# Edits to a minibinder against an NmrA family protein

The target was an NmrA family NAD(P)-binding protein from Actinomycetes, possibly a single domain of it: MWTIIKPGFFMENFRLDASYLLPRGVEGGIVSVLKPSTRLSLVAVHDIGVTVAAAVAEPARFHRVELELASDHLPMTAIAETLGRALGAPLTAPDMTEAEALAAGMPAYAGLSMELMNLAGQPARPEFARELGIPLTSFETWTRTGL

The starting binder had 94 residues: KVARAAVDRDDDNDFFELHLHFPDDDDDDDDDDDDDASGLLVIELDGGTFDFVVTRDDDGDLFLRAPDGAVSASDGNVEEAITAIFDAFLKDRR

The predicted pose of the binder on its target:
Amino acid sequence: MWTIIKPGFFMENFRLDASYLLPRGVEGGIVSVLKPSTRLSLVAVHDIGVTVAAAVAEPARFHRVELELASDHLPMTAIAETLGRALGAPLTAPDMTEAEALAAGMPAYAGLSMELMNLAGQPARPEFARELGIPLTSFETWTRTGL
Amino acid sequence: KVARAAVDRDDDNDFFELHLHFPDDDDDDDDDDDDDASGLLVIELDGGTFDFVVTRDDDGDLFLRAPDGAVSASDGNVEEAITAIFDAFLKDRR
Repeated sequence: MWTIIKPGFFMENFRLDASYLLPRGVEGGIVSVLKPSTRLSLVAVHDIGVTVAAAVAEPARFHRVELELASDHLPMTAIAETLGRALGAPLTAPDMTEAEALAAGMPAYAGLSMELMNLAGQPARPEFARELGIPLTSFETWTRTGL
Repeated sequence: KVARAAVDRDDDNDFFELHLHFPDDDDDDDDDDDDDASGLLVIELDGGTFDFVVTRDDDGDLFLRAPDGAVSASDGNVEEAITAIFDAFLKDRR
């Protein structure tokens, strides 16, 4: 029996201490080549843990499943608005070039994967895990408990 | 130690996959030994893999054990163990 779990974009990437999407703190805003309309298949790390626990408890139920795991699916504009409310500051979805993002502190390794997300999106969707009975954490809920 | 090398493998766009493997139990042998509960969890991160043995004890509780013995979790702790692995990876990625 086998199962494959394929997590989406980690919500934890938006934490200040991750130095990934907010490399200059809240005052520097979101730094990314992800476009305002790009939708992310977000996943809370806790939901990965819940999913693994469910799969090891019931291997036959997950047999031959390739789960594209997402907790939420939102455009960058909605992500920025939700994050800004949680952090107590106005945040917007950036529309910047790679050169601008690198100069503002985007990690060098992030640009290629983010441009591929702009072009092709991400396949994970919350309904896939919900169909398996897995409880999920919305991005808004995550910003209150995991940020 | 683990994640930074995976940037060079990022051209296939697979950052992370978790593979669960359990032996087939179509065996009718009545020796119902404890190895029937054994499984393998492979966590593929950027630039590396982590292998965990998954076992059940006599009470039916699940355990995750790294080969070096550094990580162990029960049913109530599997979520926390997996969460901790990914949290550590994300912090080390900088």

The site combined the target's N-terminal strand (M1 to P7), nearby F10 and a largely nonpolar helical face (V45 to V56). Initially, binder loop residues L18, L20 and F22 formed backbone hydrogen bonds with that strand, while the binder's second helix lay against the helical face and F10. Each effect below rests on a prediction model's rating of the interface, so structures and outcomes alike were computed, not measured.

## Design 1: F15Q/E17Q/I82M

F15Q/E17Q/I82M scored below the starting binder and gave no reliable pose. Binder F15 had lacked a stable contact, E17 had touched target K6, and helical I82 had sat against target I48, G49 and V52. Flexible methionine may have fitted there less well than branched isoleucine, although the edits were not separated.

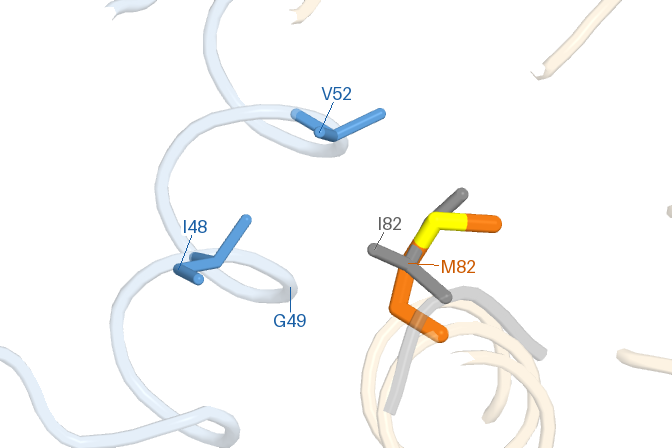
I82M beside target I48, G49 and V52, with the old side chain gray, the new one orange and target residues blue. Dashes in these pictures mark polar contacts in a single prediction; the text counts only contacts that most of the models share.

## Design 2: E17Y/I82Q/R94N

E17Y/I82Q/R94N was predicted to diminish binding sharply. The model could not place the binder with confidence. Glutamine brought a polar amide to the nonpolar patch around target I48, a plausible cost, but the edits also replaced E17 and terminal R94, which had hydrogen-bonded to the backbone of target D17.

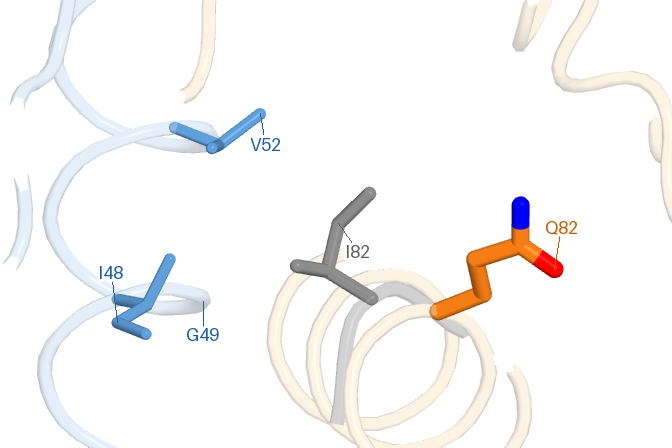
I82Q with target I48, G49 and V52.

## Design 3: L62R/F86D

L62R/F86D scored far below the running best, without a dependable pose. Binder L62, in the third strand, had touched target V56, and helical F86 had covered target F10, V45 and I48. Both edits put charges at hydrophobic contacts, where shedding water would probably be costly.

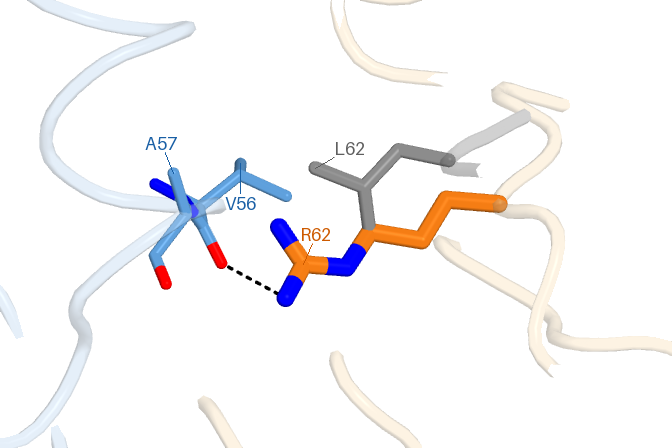
L62R with target V56 and A57.

## Design 4: F22Y/I82Y

F22Y/I82Y was expected to hurt considerably, and its placement was uncertain. Binder F22 had rested against target M1, V56 and P59. Tyrosine added a hydroxyl there and a much larger ring at position 82, either of which could have disturbed the packing.

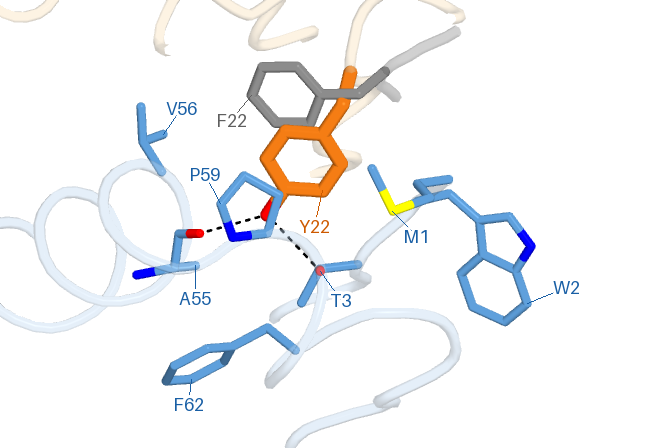
F22Y among target M1, W2, T3, A55, V56, P59 and F62.

## Design 5: V7Y/P23L/R93M

V7Y/P23L/R93M scored about level with the running best, in a shifted pose, and was not retained. Binder R93 had hydrogen-bonded to target N13 and Y109 and touched Y20, whereas methionine only grazed Y109. Neither Y7 nor L23 held a contact. The arginine's hydrogen bonds therefore appeared dispensable in this arrangement.

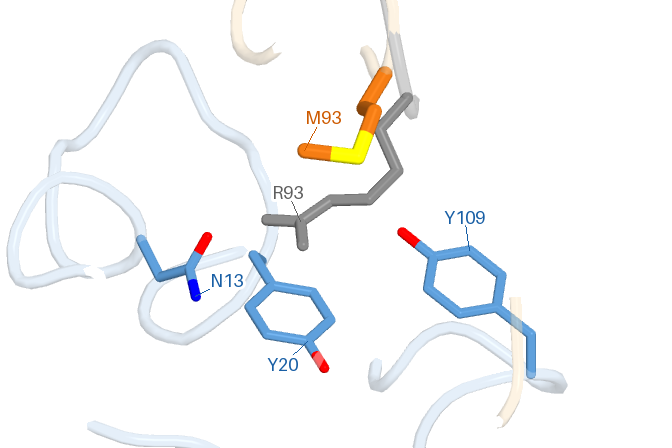
R93M with target N13, Y20 and Y109.

## Design 6: F16L/F22A/I82T

F16L/F22A/I82T was predicted to diminish binding and yielded no trustworthy pose. Binder F16 had lain against target P7 and F10. All three edits shrank hydrophobic side chains at the interface, so reduced nonpolar coverage was a likely explanation.

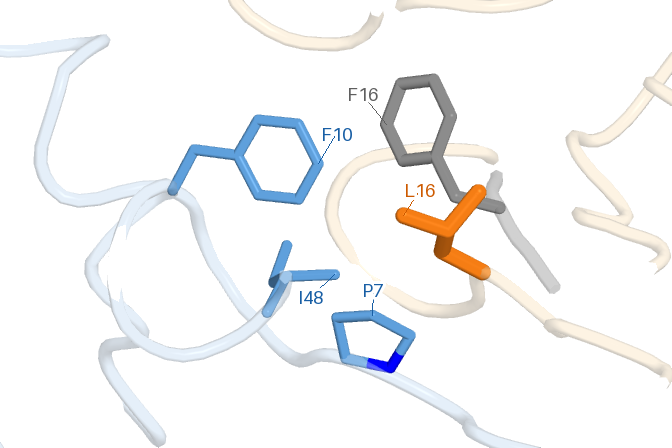
F16L with target P7, F10 and I48.

## Design 7: N13H/F86M

N13H/F86M was expected to make little difference and was set aside. Binder M86 kept the contacts with target F10 and V45 but lost I48, while the new loop histidine reached target Y109. A long nonpolar side chain could apparently stand in for the ring, at least alongside H13.

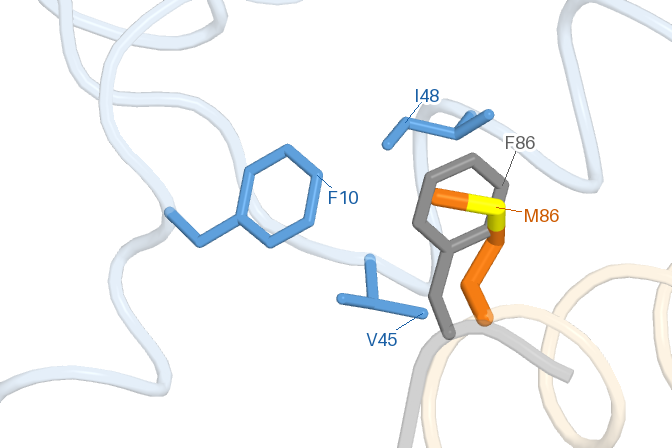
F86M with target F10, V45 and I48.

## Design 8: L41M/V78W

L41M/V78W scored much the same as the running best, which stayed in place. In the binder's second helix, W78 extended the valine's contact with target A53 to G49 and V52. Binder M41, like leucine, only brushed V52. Losses elsewhere, including binder L20 against target V56 and binder F22 against target P59, may have offset the added packing.

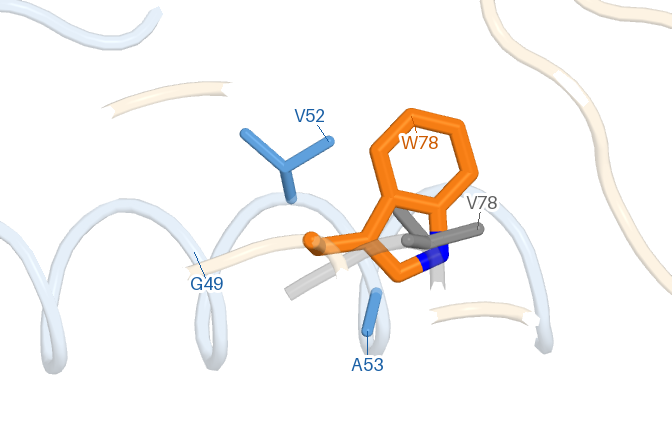
V78W with target G49, V52 and A53.

## Design 9: D10Y/N13I/H21R

D10Y/N13I/H21R left predicted binding essentially unchanged and was not kept. Binder Y10 and I13 both gained nonpolar contact with target L112, while R21 remained marginal to target M1 and W2. Reaching this outlying leucine brought no evident benefit.

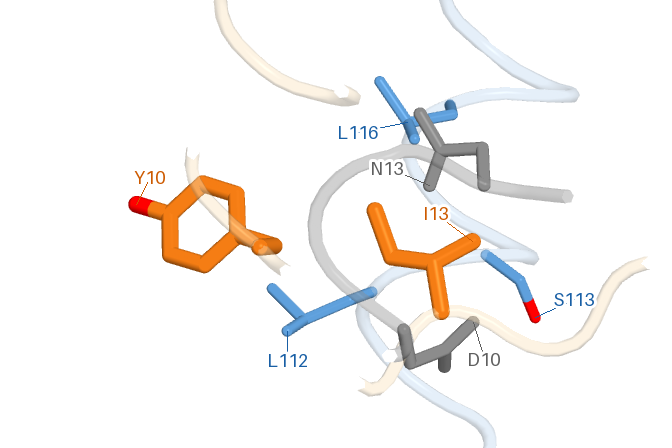
N13I and D10Y near target L112, S113 and L116, with the old binder overlaid on the new pose.

## Design 10: L18F/I82Q/R93Q

L18F/I82Q/R93Q scored well below the running best, with no credible pose. Binder L18 had fitted among target I5, P7 and I48, where phenylalanine may have been too bulky. Glutamine again made position 82 polar, and the guanidinium at 93 was removed, leaving the cause unresolved.

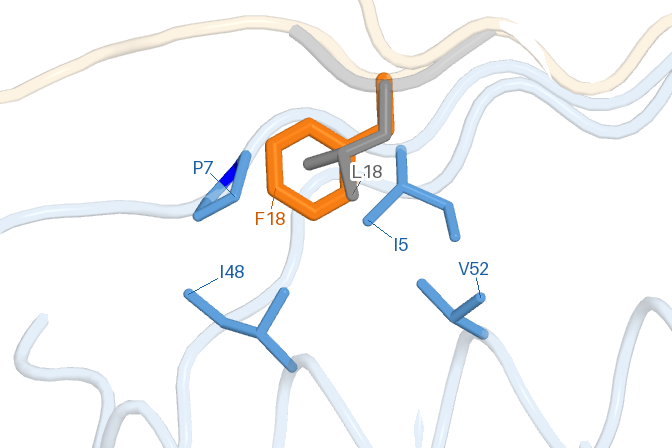
L18F with target I5, P7, I48 and V52.

## Design 11: V7N/H19D/L40K

V7N/H19D/L40K was predicted to boost binding and became the running best. The pose shifted, and the binder's first strand took over the pairing with the target's N-terminal strand. Binder K40 formed backbone hydrogen bonds with target M1 and T3, V42 bonded to target T3, and L41 lay against target I5 and V52.

The binder loop withdrew: D19 lacked the histidine's contact with target I4, and L18 lost its backbone bond to target I5. Binder position 7 stayed out of contact. Because the new hydrogen bonds used the backbone, the edits probably acted by favoring a different arrangement, and none could be credited alone.

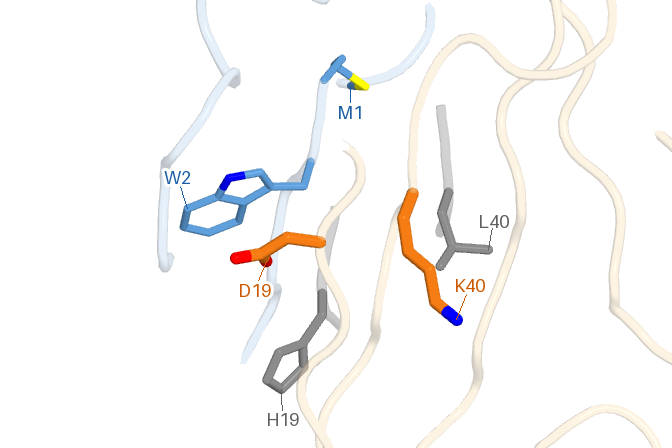
L40K and H19D near target M1 and W2, with the old binder overlaid on the new pose.

## Design 12: F22I/L62M

F22I/L62M scored above the running best and was carried forward. Binder position 22, now away from the interface, held no stable contact with either side chain. Binder M62 kept the leucine's contact with target V56 but lost P59, while binder R93 gained contact with target Y20. These small changes did not clearly explain the gain.

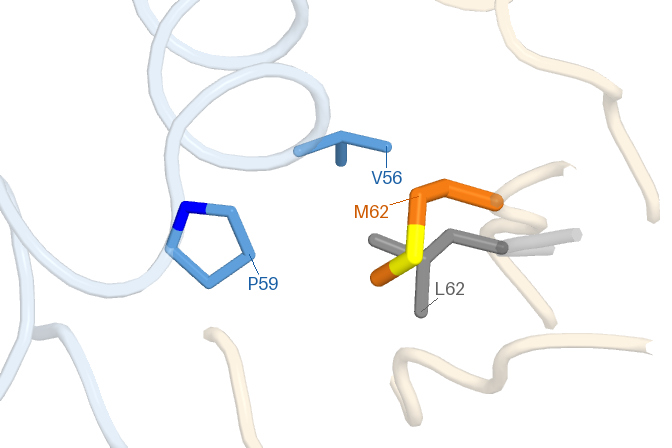
L62M with target V56 and P59.

## Design 13: V42F/R94L

V42F/R94L was expected to hurt substantially. Binder F42 nevertheless preserved the valine's backbone bonds to target T3 and I5 and its contact with I4. Binder L94 touched target A18, where arginine had only skimmed D17, and neighboring R93 lost its packing against target Y109. The contacts did not account for so large a drop.

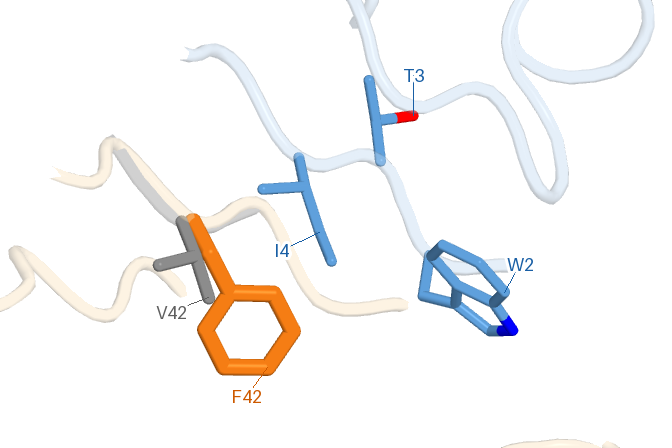
V42F with target W2, T3 and I4.

## Design 14: K1F/K40L

K1F/K40L scored below the running best. Restoring leucine at binder position 40 preserved the backbone bonds to target M1 and T3 but removed the contact with W2. Lysine's long, positively charged side chain may suit that indole ring better. However, binder position 1 also lost its slight contact with target K6, and binder R93 left target Y20.

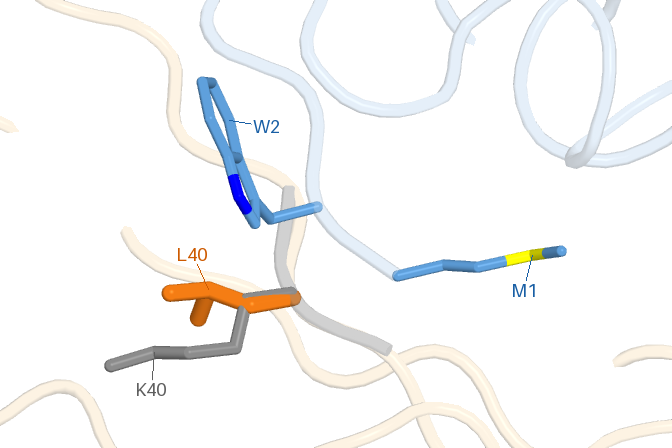
K40L with target M1 and W2.

## Design 15: M62I/I82L/F86V

M62I/I82L/F86V was predicted to diminish binding greatly, and no convincing pose emerged. The edits altered the side chains facing target V56, the I48/G49/V52 patch and the F10/V45/I48 patch. All remained hydrophobic, suggesting that shape and reach also mattered. Valine, for example, is much shorter than the phenylalanine or methionine tolerated at 86.

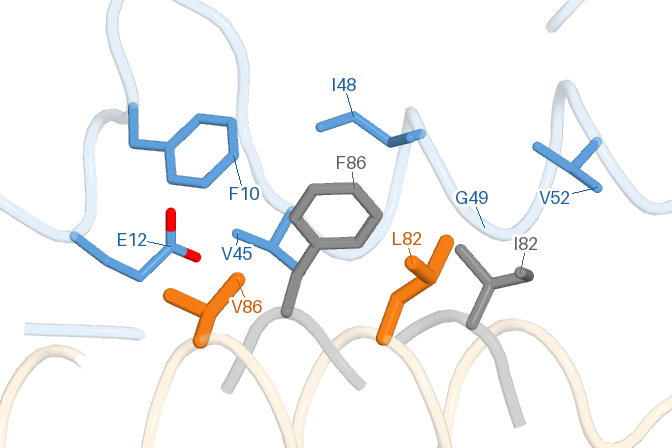
I82L and F86V with target F10, E12, V45, I48, G49 and V52.

## Design 16: D14S/H21Q/T83I

D14S/H21Q/T83I was expected to help and became the running best. Helical I83 retained the threonine's contact with target V45 and added H46, plausibly extending the helix's nonpolar face. Binder positions 14 and 21 had no lasting contact before or after, though indirect contributions could not be excluded.

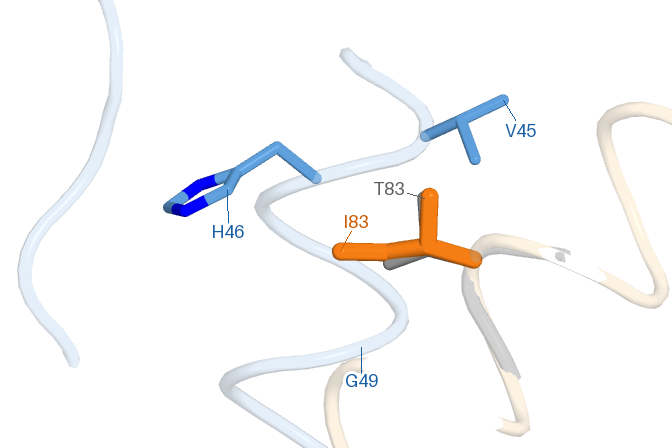
T83I with target V45, H46 and G49.

## The resulting binder

Design 16 was the best overall, scoring far above the start with a confidently predicted interface. It carried V7N/D14S/H19D/H21Q/F22I/L40K/L62M/T83I.

Its sequence was: KVARAANDRDDDNSFFELDLQIPDDDDDDDDDDDDDASGKLVIELDGGTFDFVVTRDDDGDMFLRAPDGAVSASDGNVEEAIIAIFDAFLKDRR

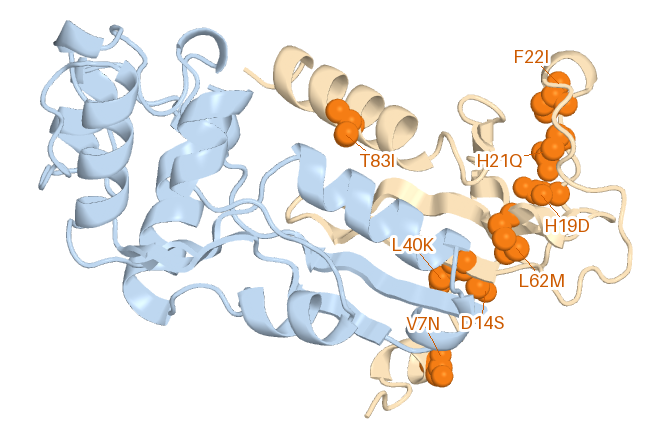
The final complex, with the target pale blue, the binder pale orange and side chains that differ from the start as orange spheres.

## What the predictions favored

The predictions favored a binder strand paired with the target's N-terminal strand, using the backbones of K40, V42 and E44 to bond with target M1, T3 and I5. On that binder strand, K40 lay against target W2 and E44 formed a salt bridge with target K6, while aliphatic L41, I43 and L45 together covered target I5, P7 and V52.

Against the target's helical face, they favored a closely fitted hydrophobic surface: binder I82 over I48, G49 and V52, I83 beside V45 and H46, and a large nonpolar residue at 86 over F10 and V45. Binder V54, M62, L64 and V78 surrounded target V56, and L90 adjoined target F10. At the edges, binder E79 and R93 hydrogen-bonded to target H46 and N13, respectively.

The choices to avoid were charges at binder 62 and 86, a short side chain at 86, the V42F/R94L pair and, most consistently, replacement of I82. Every design that changed I82 lost a reliable pose, although each also carried other edits. Extra bulk at binder 78 and added contact with target L112, both tried only before the pairing changed, offered no predicted advantage.